Biochemist: The target is a SpoVT-AbrB domain-containing protein from Thermoprotei, possibly just one domain of it: MSLSFVGRVDFKGRITIPLPIRDLLGIYEGATVMIYADLDERSIKIKPVQPMGVLTKISRECGERSCIGELIARLEKLEGFKDLVEIRCTRNLKGYKCYAIALISQQYIEKLKSGEGYTIEILK

The starting design is an 86-residue minibinder: EEDLREVLEELVESDIIISIREFLSFLRAVAKYADFLEIKSEDGNFVLRVEDPDGRLYRFVIPKERFKEGAEKNSPKFQELFRRLQ

Predicted structure:
């Protein structure tokens, strides 16, 4: 999938990163980025400084409201947990559907396993 | 119920700094009173949405500047708010 926008470099060499791109890449006000020049392609790459972090979705369904607290407790216990991106728990006729999206250190990703009612999904 | 709304309002209105792990512990306490709980990252904020068992919906915006990595201890104000949810 490719997104493209037209931008303008101003007299100070500044350019606005379009909001949709900032949202997709998690680049918010005050963020530090690495700026790379690729002379072969005549391009600039901008990457957020996120050392060794991988977005991970952790999900579960269960029959009681305790599902919500249990998911959060799981996040509290995760080795390699770096940051919270999202939690969403909703009630349906069968109980509760919960997921969380967190940034996890890459060195701990291989130790994460689906099981005990949780599904682990690495996001791109 | 009345305490949940007041505690969350006080948390948002205060300028206390906590760790994300302390925040998770706080959310676990909030979860006892929730039929719906959502946190999203939007424009440098966490937007928290909670529905209590009476169907009342609450929305709070918490700037991410409130969260400092590596700190496991917190202000007495946070501990007071956390205790009120226990």

Where do they meet?

Structural biologist: The binder's second helix lies against the target's helix around Ile68, Ile72 and Glu76, and against nearby Phe81. Its first strand pairs with the target strand running from Val85 to Cys89. Every structure and outcome here is computed, with no binding measurements behind it.

Biochemist: Call the best design so far the parent. Edited residues are the binder's, and their partners the target's. What does Ala34Leu + Phe36Tyr do?

Structural biologist: Ala34, in a loop, hydrogen-bonds through its backbone to Arg65, while Phe36, on the first strand, rests on Arg88 and Thr90. The pair is predicted to be tolerated, without displacing the parent. Leu34 keeps the bond, which needs no particular side chain, and Tyr36 retains only Thr90.

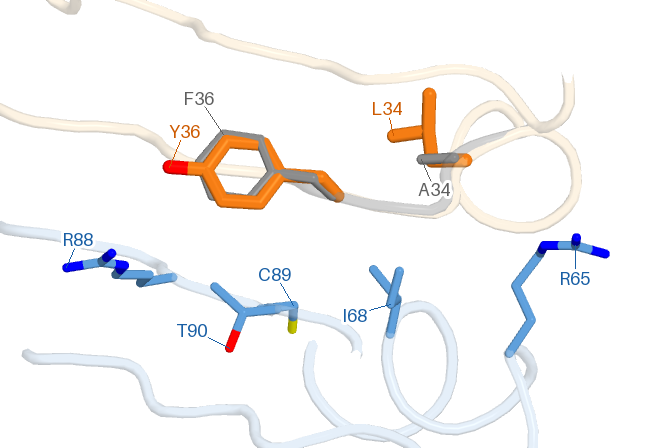
Ala34Leu + Phe36Tyr near target Arg65, Arg88 and Thr90, with old side chains gray, new ones orange and target residues blue. In every panel, a dashed line is a polar contact in that particular model; the text counts only contacts that most of the models share.

Biochemist: And Leu37Trp + Ser41Met + Asp43Tyr?

Structural biologist: On the first strand, Leu37 packs against Ile68 and Ile87 and pairs backbones with Cys89, while Ser41 hydrogen-bonds to Val85. Loop residue Asp43 has no steady partner. Predicted affinity decreases sharply. Trp37 and Met41 only graze the target, and Tyr43 finds nothing. The added bulk probably pries the paired strands apart.

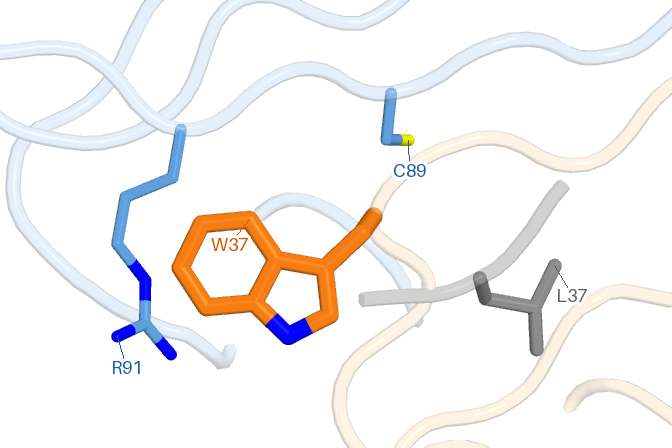
Leu37Trp near target Cys89 and Arg91, with the old binder overlaid on the new pose.

Biochemist: What about Phe36Leu + Asp43Asn?

Structural biologist: Phe36 covers Arg88 and Thr90, and Asp43 makes no lasting contact. These edits are predicted to be harmless, and the parent stays. Leu36 reaches only Thr90 and Asn43 remains unengaged, so an aromatic ring at 36 seems dispensable.

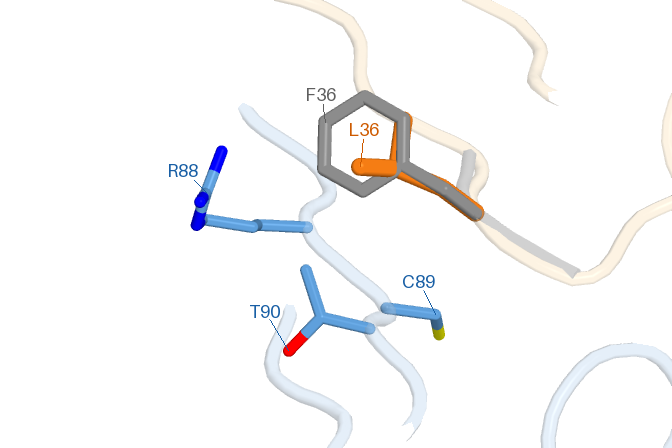
Phe36Leu beside target Arg88, Cys89 and Thr90.

Biochemist: How does Ser25Thr + Leu37Met + Ile39Gln fare?

Structural biologist: Helix residue Ser25 hydrogen-bonds to Glu76. Leu37 touches Ile68 and Ile87, and its strand neighbor Ile39 touches Leu84 and Ile87, pairing backbones with the latter. The variant comes out behind in the prediction. Thr25 still bonds to Glu76, but neither Met37 nor Gln39 packs against Ile87, and the binder's Ser41 releases Val85. Polar glutamine may suit this greasy patch poorly.

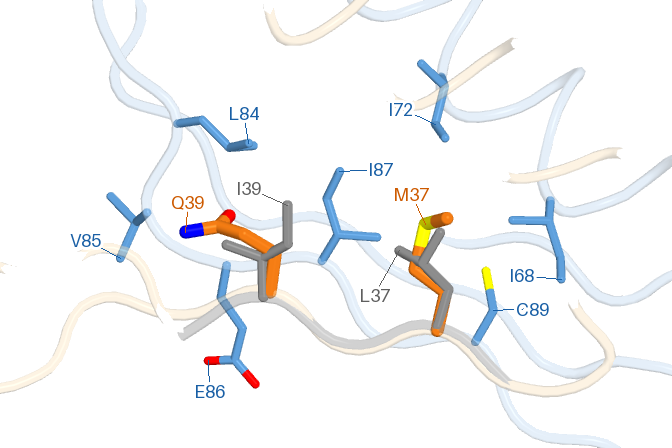
Leu37Met + Ile39Gln near target Ile68, Leu84 and Ile87, with the old binder overlaid on the new pose.

Biochemist: Take Ile20Glu + Arg21Lys + Ala34Ile.

Structural biologist: On the helix, Ile20 lies against Phe81 and Leu84, while Arg21 touches Phe81 and bonds to the backbones of Glu76 and Leu78. Ala34 has its backbone bond to Arg65. Predicted affinity is essentially unchanged, so the parent stands. Ile34 keeps that bond, and Lys21 has no steady partner. Glu20 sits near the like-charged Asp83 but bonds to Leu84's backbone, which may compensate.

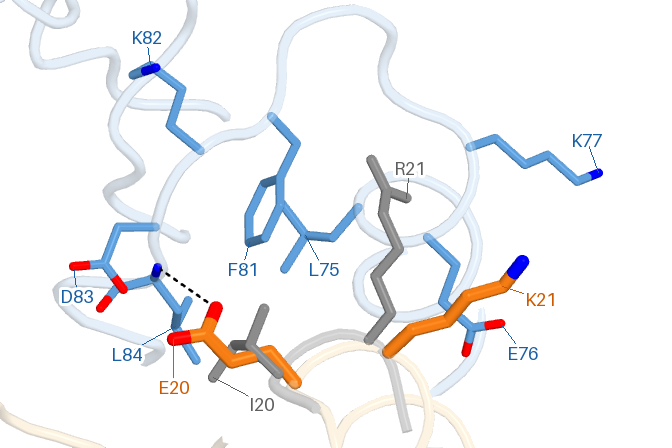
Ile20Glu + Arg21Lys near target Glu76, Phe81, Asp83 and Leu84.

Biochemist: What happens with Leu24Arg + Pro53Asp?

Structural biologist: Helix residue Leu24 nestles among Ile72, Leu75, Glu76 and Phe81, whereas loop residue Pro53 just brushes Arg65. The pair is predicted to be severely damaging. The complex cannot be placed reliably, leaving no new contacts to interpret. Burying a charge in Leu24's mostly hydrophobic pocket is the likely problem, though Asp53 may contribute.

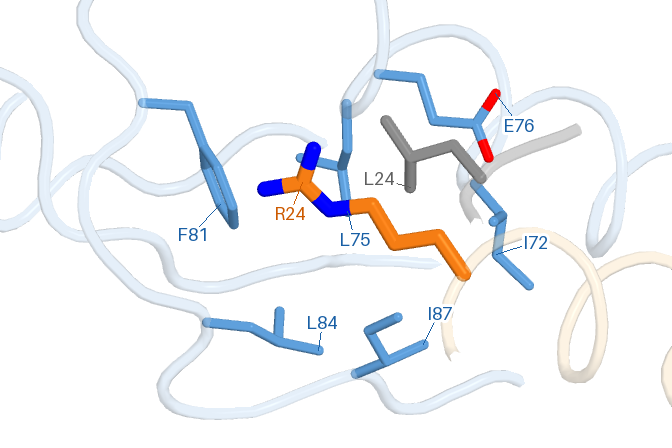
Leu24Arg with target Ile72, Leu75, Glu76 and Phe81.

Biochemist: And Lys32Leu + Phe36Tyr + Lys40Leu?

Structural biologist: Helix residue Lys32 hardly reaches Arg65. On the strand, Phe36 lies on Arg88 and Thr90, and Lys40 on Glu86. Predicted affinity decreases. Leu32 stays marginal, Tyr36 shifts to Cys89, and the binder's Asp35 loses its salt bridge to Arg91. Leu40 still touches Glu86, but without a complementary charge. That may matter, since Tyr36 appeared earlier without a penalty.

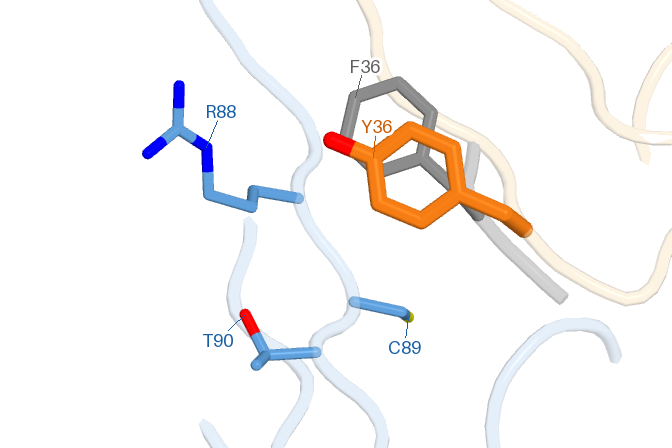
Phe36Tyr beside target Arg88, Cys89 and Thr90.

Biochemist: What does Leu37Glu + Glu38Gln do?

Structural biologist: Leu37 sits against Ile68 and Ile87, and Glu38, next along the strand, forms a salt bridge with Arg88. This variant comes out far behind in the prediction. Glu37 keeps only the backbone bond to Cys89, and Gln38 bonds to Glu86 instead of Arg88. A carboxylate beside two isoleucines and a lost charge pair could both be costly.

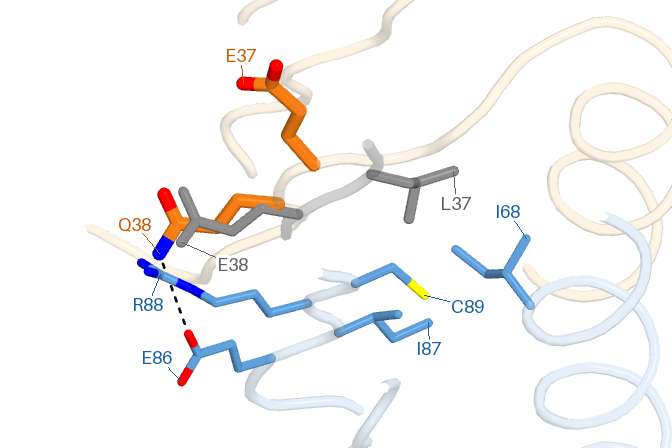
Leu37Glu + Glu38Gln near target Ile68, Glu86, Ile87 and Arg88.

Biochemist: How about Ser25Asn + Ala31Leu?

Structural biologist: Both are on the helix, where Ser25 bonds to Glu76 and Ala31 meets Ile68. Together the edits are predicted to be very harmful. Asn25 loses the hydrogen bond. Leu31 still meets Ile68, but the binder's Arg28 leaves Gly69 and its Asp35 leaves Tyr96. The larger side chains may wedge the helices apart.

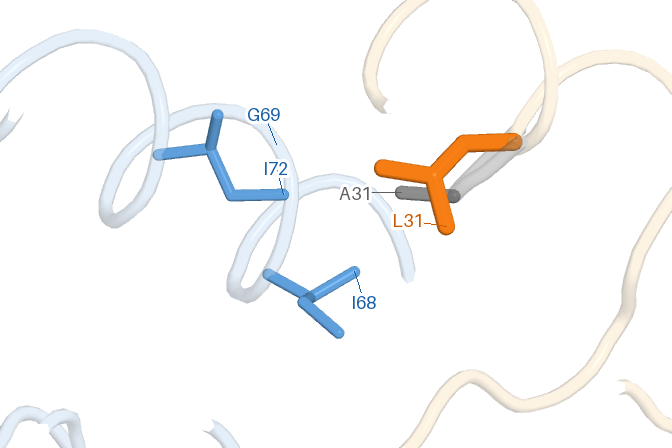
Ala31Leu facing target Ile68, Gly69 and Ile72.

Biochemist: And Ile39Val + Pro53Leu?

Structural biologist: Ile39 packs against Leu84 and Ile87, with a backbone bond to Ile87, and Pro53 is barely within reach of Arg65. Predicted affinity increases, making this the new parent. Val39 keeps the backbone bond but gives up the packing, while Leu53 settles against Arg65. Leucine covering the arginine's aliphatic stem could explain the gain, but neither edit is seen alone.

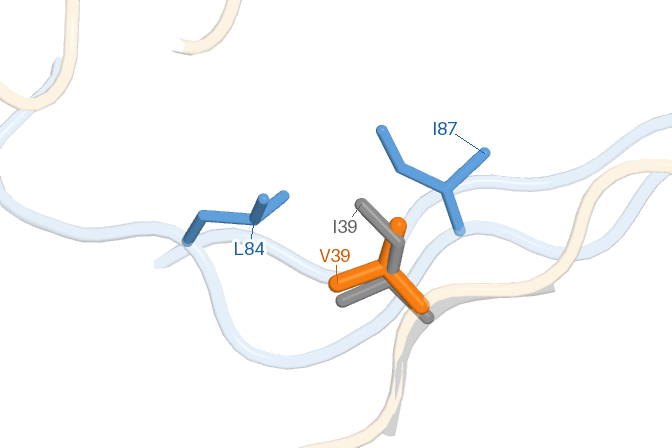
Ile39Val beside target Leu84 and Ile87.

Biochemist: On that parent, what about Leu27Tyr + Glu38Asp?

Structural biologist: Helix residue Leu27 touches Ile72. Glu38 lies along Arg88 and forms a salt bridge with it, close to the like-charged Glu86. There is a large decrease in predicted affinity. Tyr27 still touches Ile72, and Asp38 keeps the bridge without the packing. The binder's Phe36 also slips off Arg88. Tyrosine may crowd the helices, or aspartate may be too short.

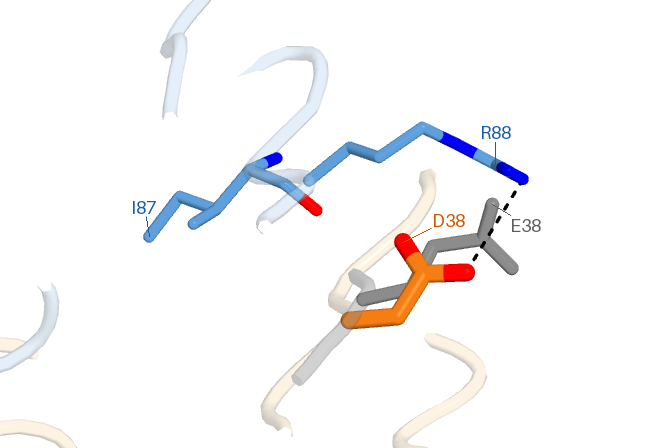
Glu38Asp beside target Ile87 and Arg88.

Biochemist: And Arg21Ala + Lys32Arg?

Structural biologist: Arg21 reaches Phe81 and the backbones of Glu76 and Leu78, while Lys32 only skims Arg65. The variant comes out level in the prediction and is not carried forward. Ala21 has almost no contact, and Arg32 gains a backbone bond to Arg65. As with the lysine earlier, Arg21's contacts appear expendable.

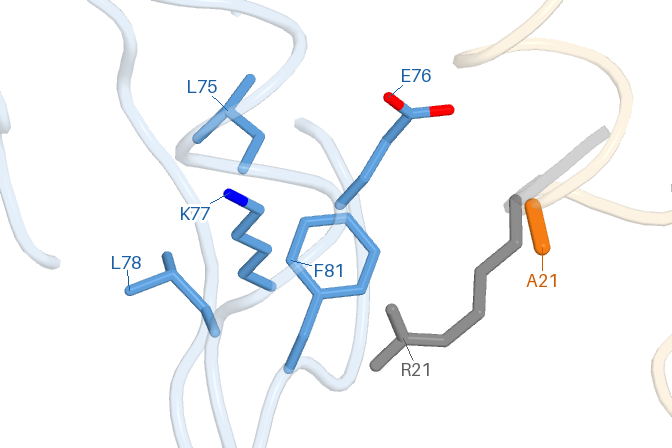
Arg21Ala near target Glu76, Leu78 and Phe81.

Biochemist: What comes of Leu37Asp + Leu53Trp?

Structural biologist: In this parent, Leu37 touches Ile68 and pairs with Cys89, and Leu53 rests on Arg65. The edits are predicted to be highly damaging. Trp53 stays on Arg65, but Asp37 loses both the packing and the backbone bond, and the binder's Phe36 leaves Arg88 and Thr90. Like glutamate, aspartate probably fits badly in this hydrophobic spot.

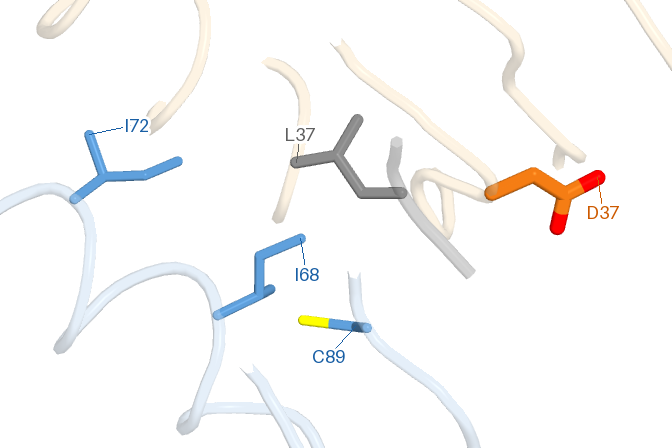
Leu37Asp near target Ile68, Ile72 and Cys89.

Biochemist: Consider Leu27Pro + Leu53Ala.

Structural biologist: Leu27 leans on Ile72, and Leu53 on Arg65. The prediction puts this variant behind the parent. Both replacements nearly lose touch with their partners. Alanine is probably too short to cover Arg65, and proline, lacking a backbone NH, may distort the helix.

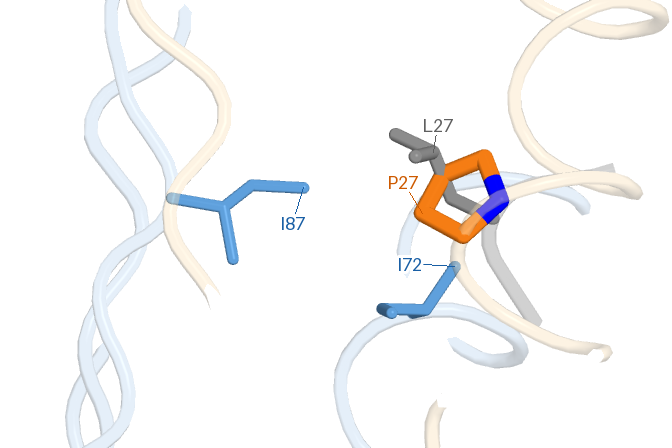
Leu27Pro near target Ile72 and Ile87.

Biochemist: And Ala34Phe + Glu38Met + Phe46Leu?

Structural biologist: Ala34 now only grazes Arg65 and Ile68. Glu38 has its salt bridge to Arg88, and Phe46, on the second strand, touches Leu84. The combination is predicted to be harmful. Phe34 makes a backbone bond to Arg65, Met38 lies along Arg88 with no charge to offer, and Leu46 has no steady contact. The losses at 38 and 46 could each contribute.

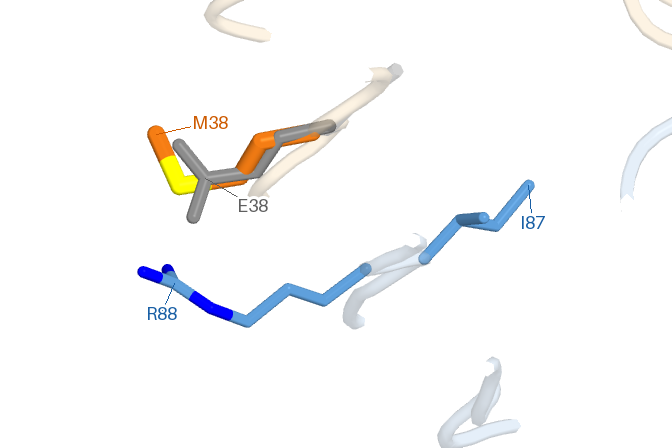
Glu38Met beside target Ile87 and Arg88, with the old binder overlaid on the new pose.

Biochemist: What about Ser25Tyr + Lys40Tyr + Leu53Ile?

Structural biologist: Ser25 bonds to Glu76, Lys40 lies against Glu86, and Leu53 against Arg65. Here predicted affinity decreases. Tyr25 bonds to Glu76 only through its backbone, Tyr40 and Ile53 scarcely touch the target, and the binder's Ser41 lets go of Val85. Several small losses probably add up.

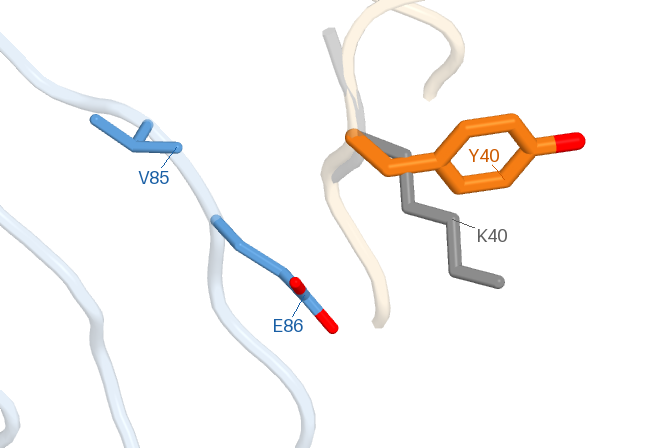
Lys40Tyr near target Val85 and Glu86, with the old binder overlaid on the new pose.

Biochemist: How does Ala34Ile + Phe46Arg + Lys64Arg fare?

Structural biologist: Ala34 is marginal, Phe46 touches Leu84, and loop residue Lys64 has no steady partner. This set is predicted to be advantageous and becomes the parent. Both arginines form salt bridges with Asp83. Arg46 also bonds to Leu84's backbone, Arg64 lies against the target's Tyr28, and Ile34 makes the backbone bond to Arg65. Engaging Asp83 plausibly explains the gain, though no edit is isolated.

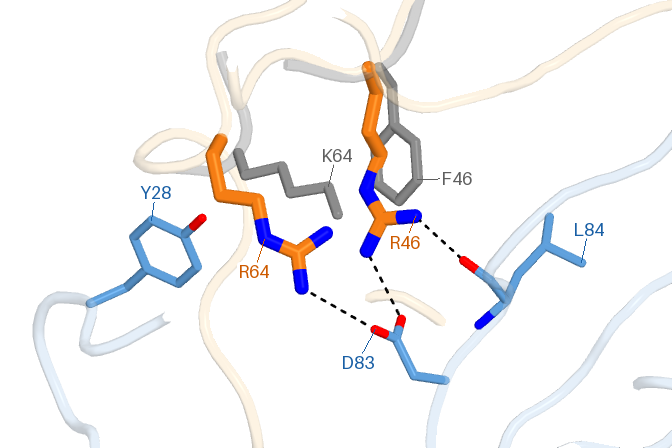
Phe46Arg + Lys64Arg near target Tyr28, Asp83 and Leu84, with the old binder overlaid on the new pose.

Biochemist: From there, what does Arg28Gln + Leu37Phe + Lys40Ile do?

Structural biologist: Helix residue Arg28 lies over Ile72 and Ala73 and forms a salt bridge with Glu76. Leu37 touches Ile68 and Ile87, and Lys40 touches Glu86. Predicted affinity decreases steeply. Gln28 keeps only Ala73, Ile40 stays on Glu86, and Phe37 adds packing with Ile72 and Cys89. Removing two positive charges beside target glutamates may hurt, and the ring may be too big.

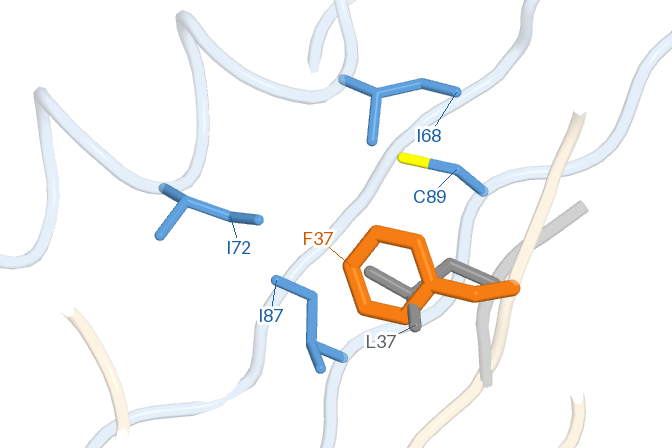
Leu37Phe among target Ile68, Ile72, Ile87 and Cys89.

Biochemist: And Arg21His + Phe36Trp + Leu37Phe?

Structural biologist: Arg21 touches Phe81 and bonds to Glu76's backbone, Phe36 covers Arg88 and Thr90, and Leu37 meets Ile68 and Ile87. The variant ends up far behind in the prediction. His21 retains Phe81, Trp36 makes only glancing contact, and the binder's Asp35 loses its bridge to Arg65. Phe37 again touches more than leucine does, so its contacts don't explain the drop. Crowding along the strand is a possibility.

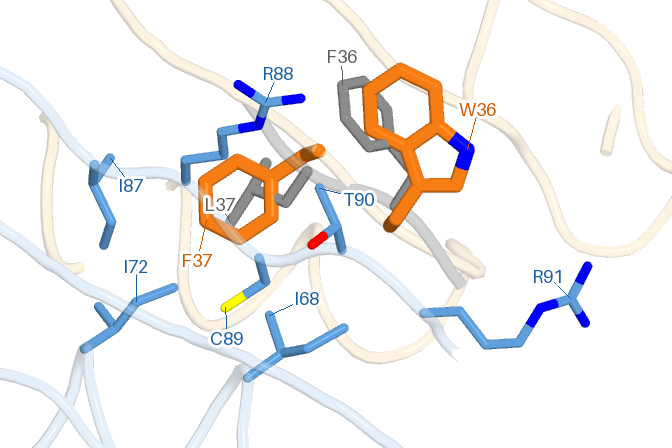
Phe36Trp + Leu37Phe near target Ile68, Ile72, Ile87, Arg88 and Thr90.

Biochemist: Which design is best overall?

Structural biologist: The one carrying Ala34Ile + Ile39Val + Phe46Arg + Pro53Leu + Lys64Arg. Its predicted affinity increases over the start, and its interface is modelled with confidence: EEDLREVLEELVESDIIISIREFLSFLRAVAKYIDFLEVKSEDGNRVLRVEDLDGRLYRFVIPRERFKEGAEKNSPKFQELFRRLQ

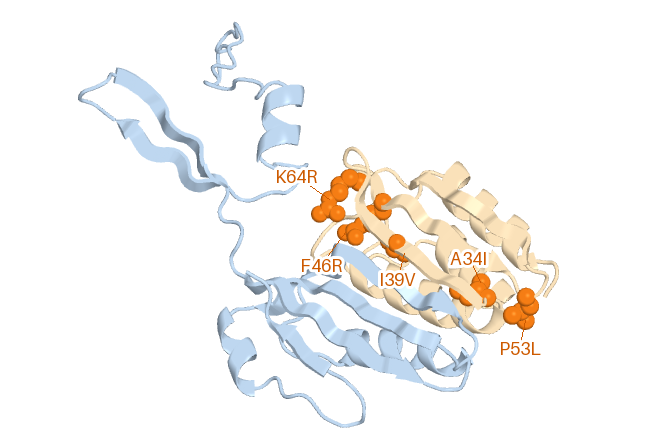
The final complex, with the target pale blue, the binder pale orange and side chains that differ from the start as orange spheres.

Biochemist: So what does this target want from a binder?

Structural biologist: The predictions favor a hydrophobic center ringed by complementary charges, though edits come in groups, so single-position preferences are inferences. On the binder's helix, that means Leu24 in the pocket by the target's Ile72 and Phe81, Leu27 and a small Ala31 nearby, and Ser25 and Arg28 facing the target's Glu76. The binder's strand pairs with the target's Ile87 and Cys89, using valine or isoleucine at 39 and leucine at 37, where every replacement appears in a variant predicted to be weaker.

Around that center, the favored pairs, binder first, are Asp35 with Arg65 and Arg91, Glu38 with Arg88, Lys40 with Glu86, Leu53 with Arg65, and Arg46 and Arg64 with Asp83. Binder positions 21, 34 and 43 look more forgiving. The predictions argue against charge at 24 or 37, aromatic bulk at 37, larger residues at 25 or 31, proline in the helix, and removing the charges at 28, 38 and 40.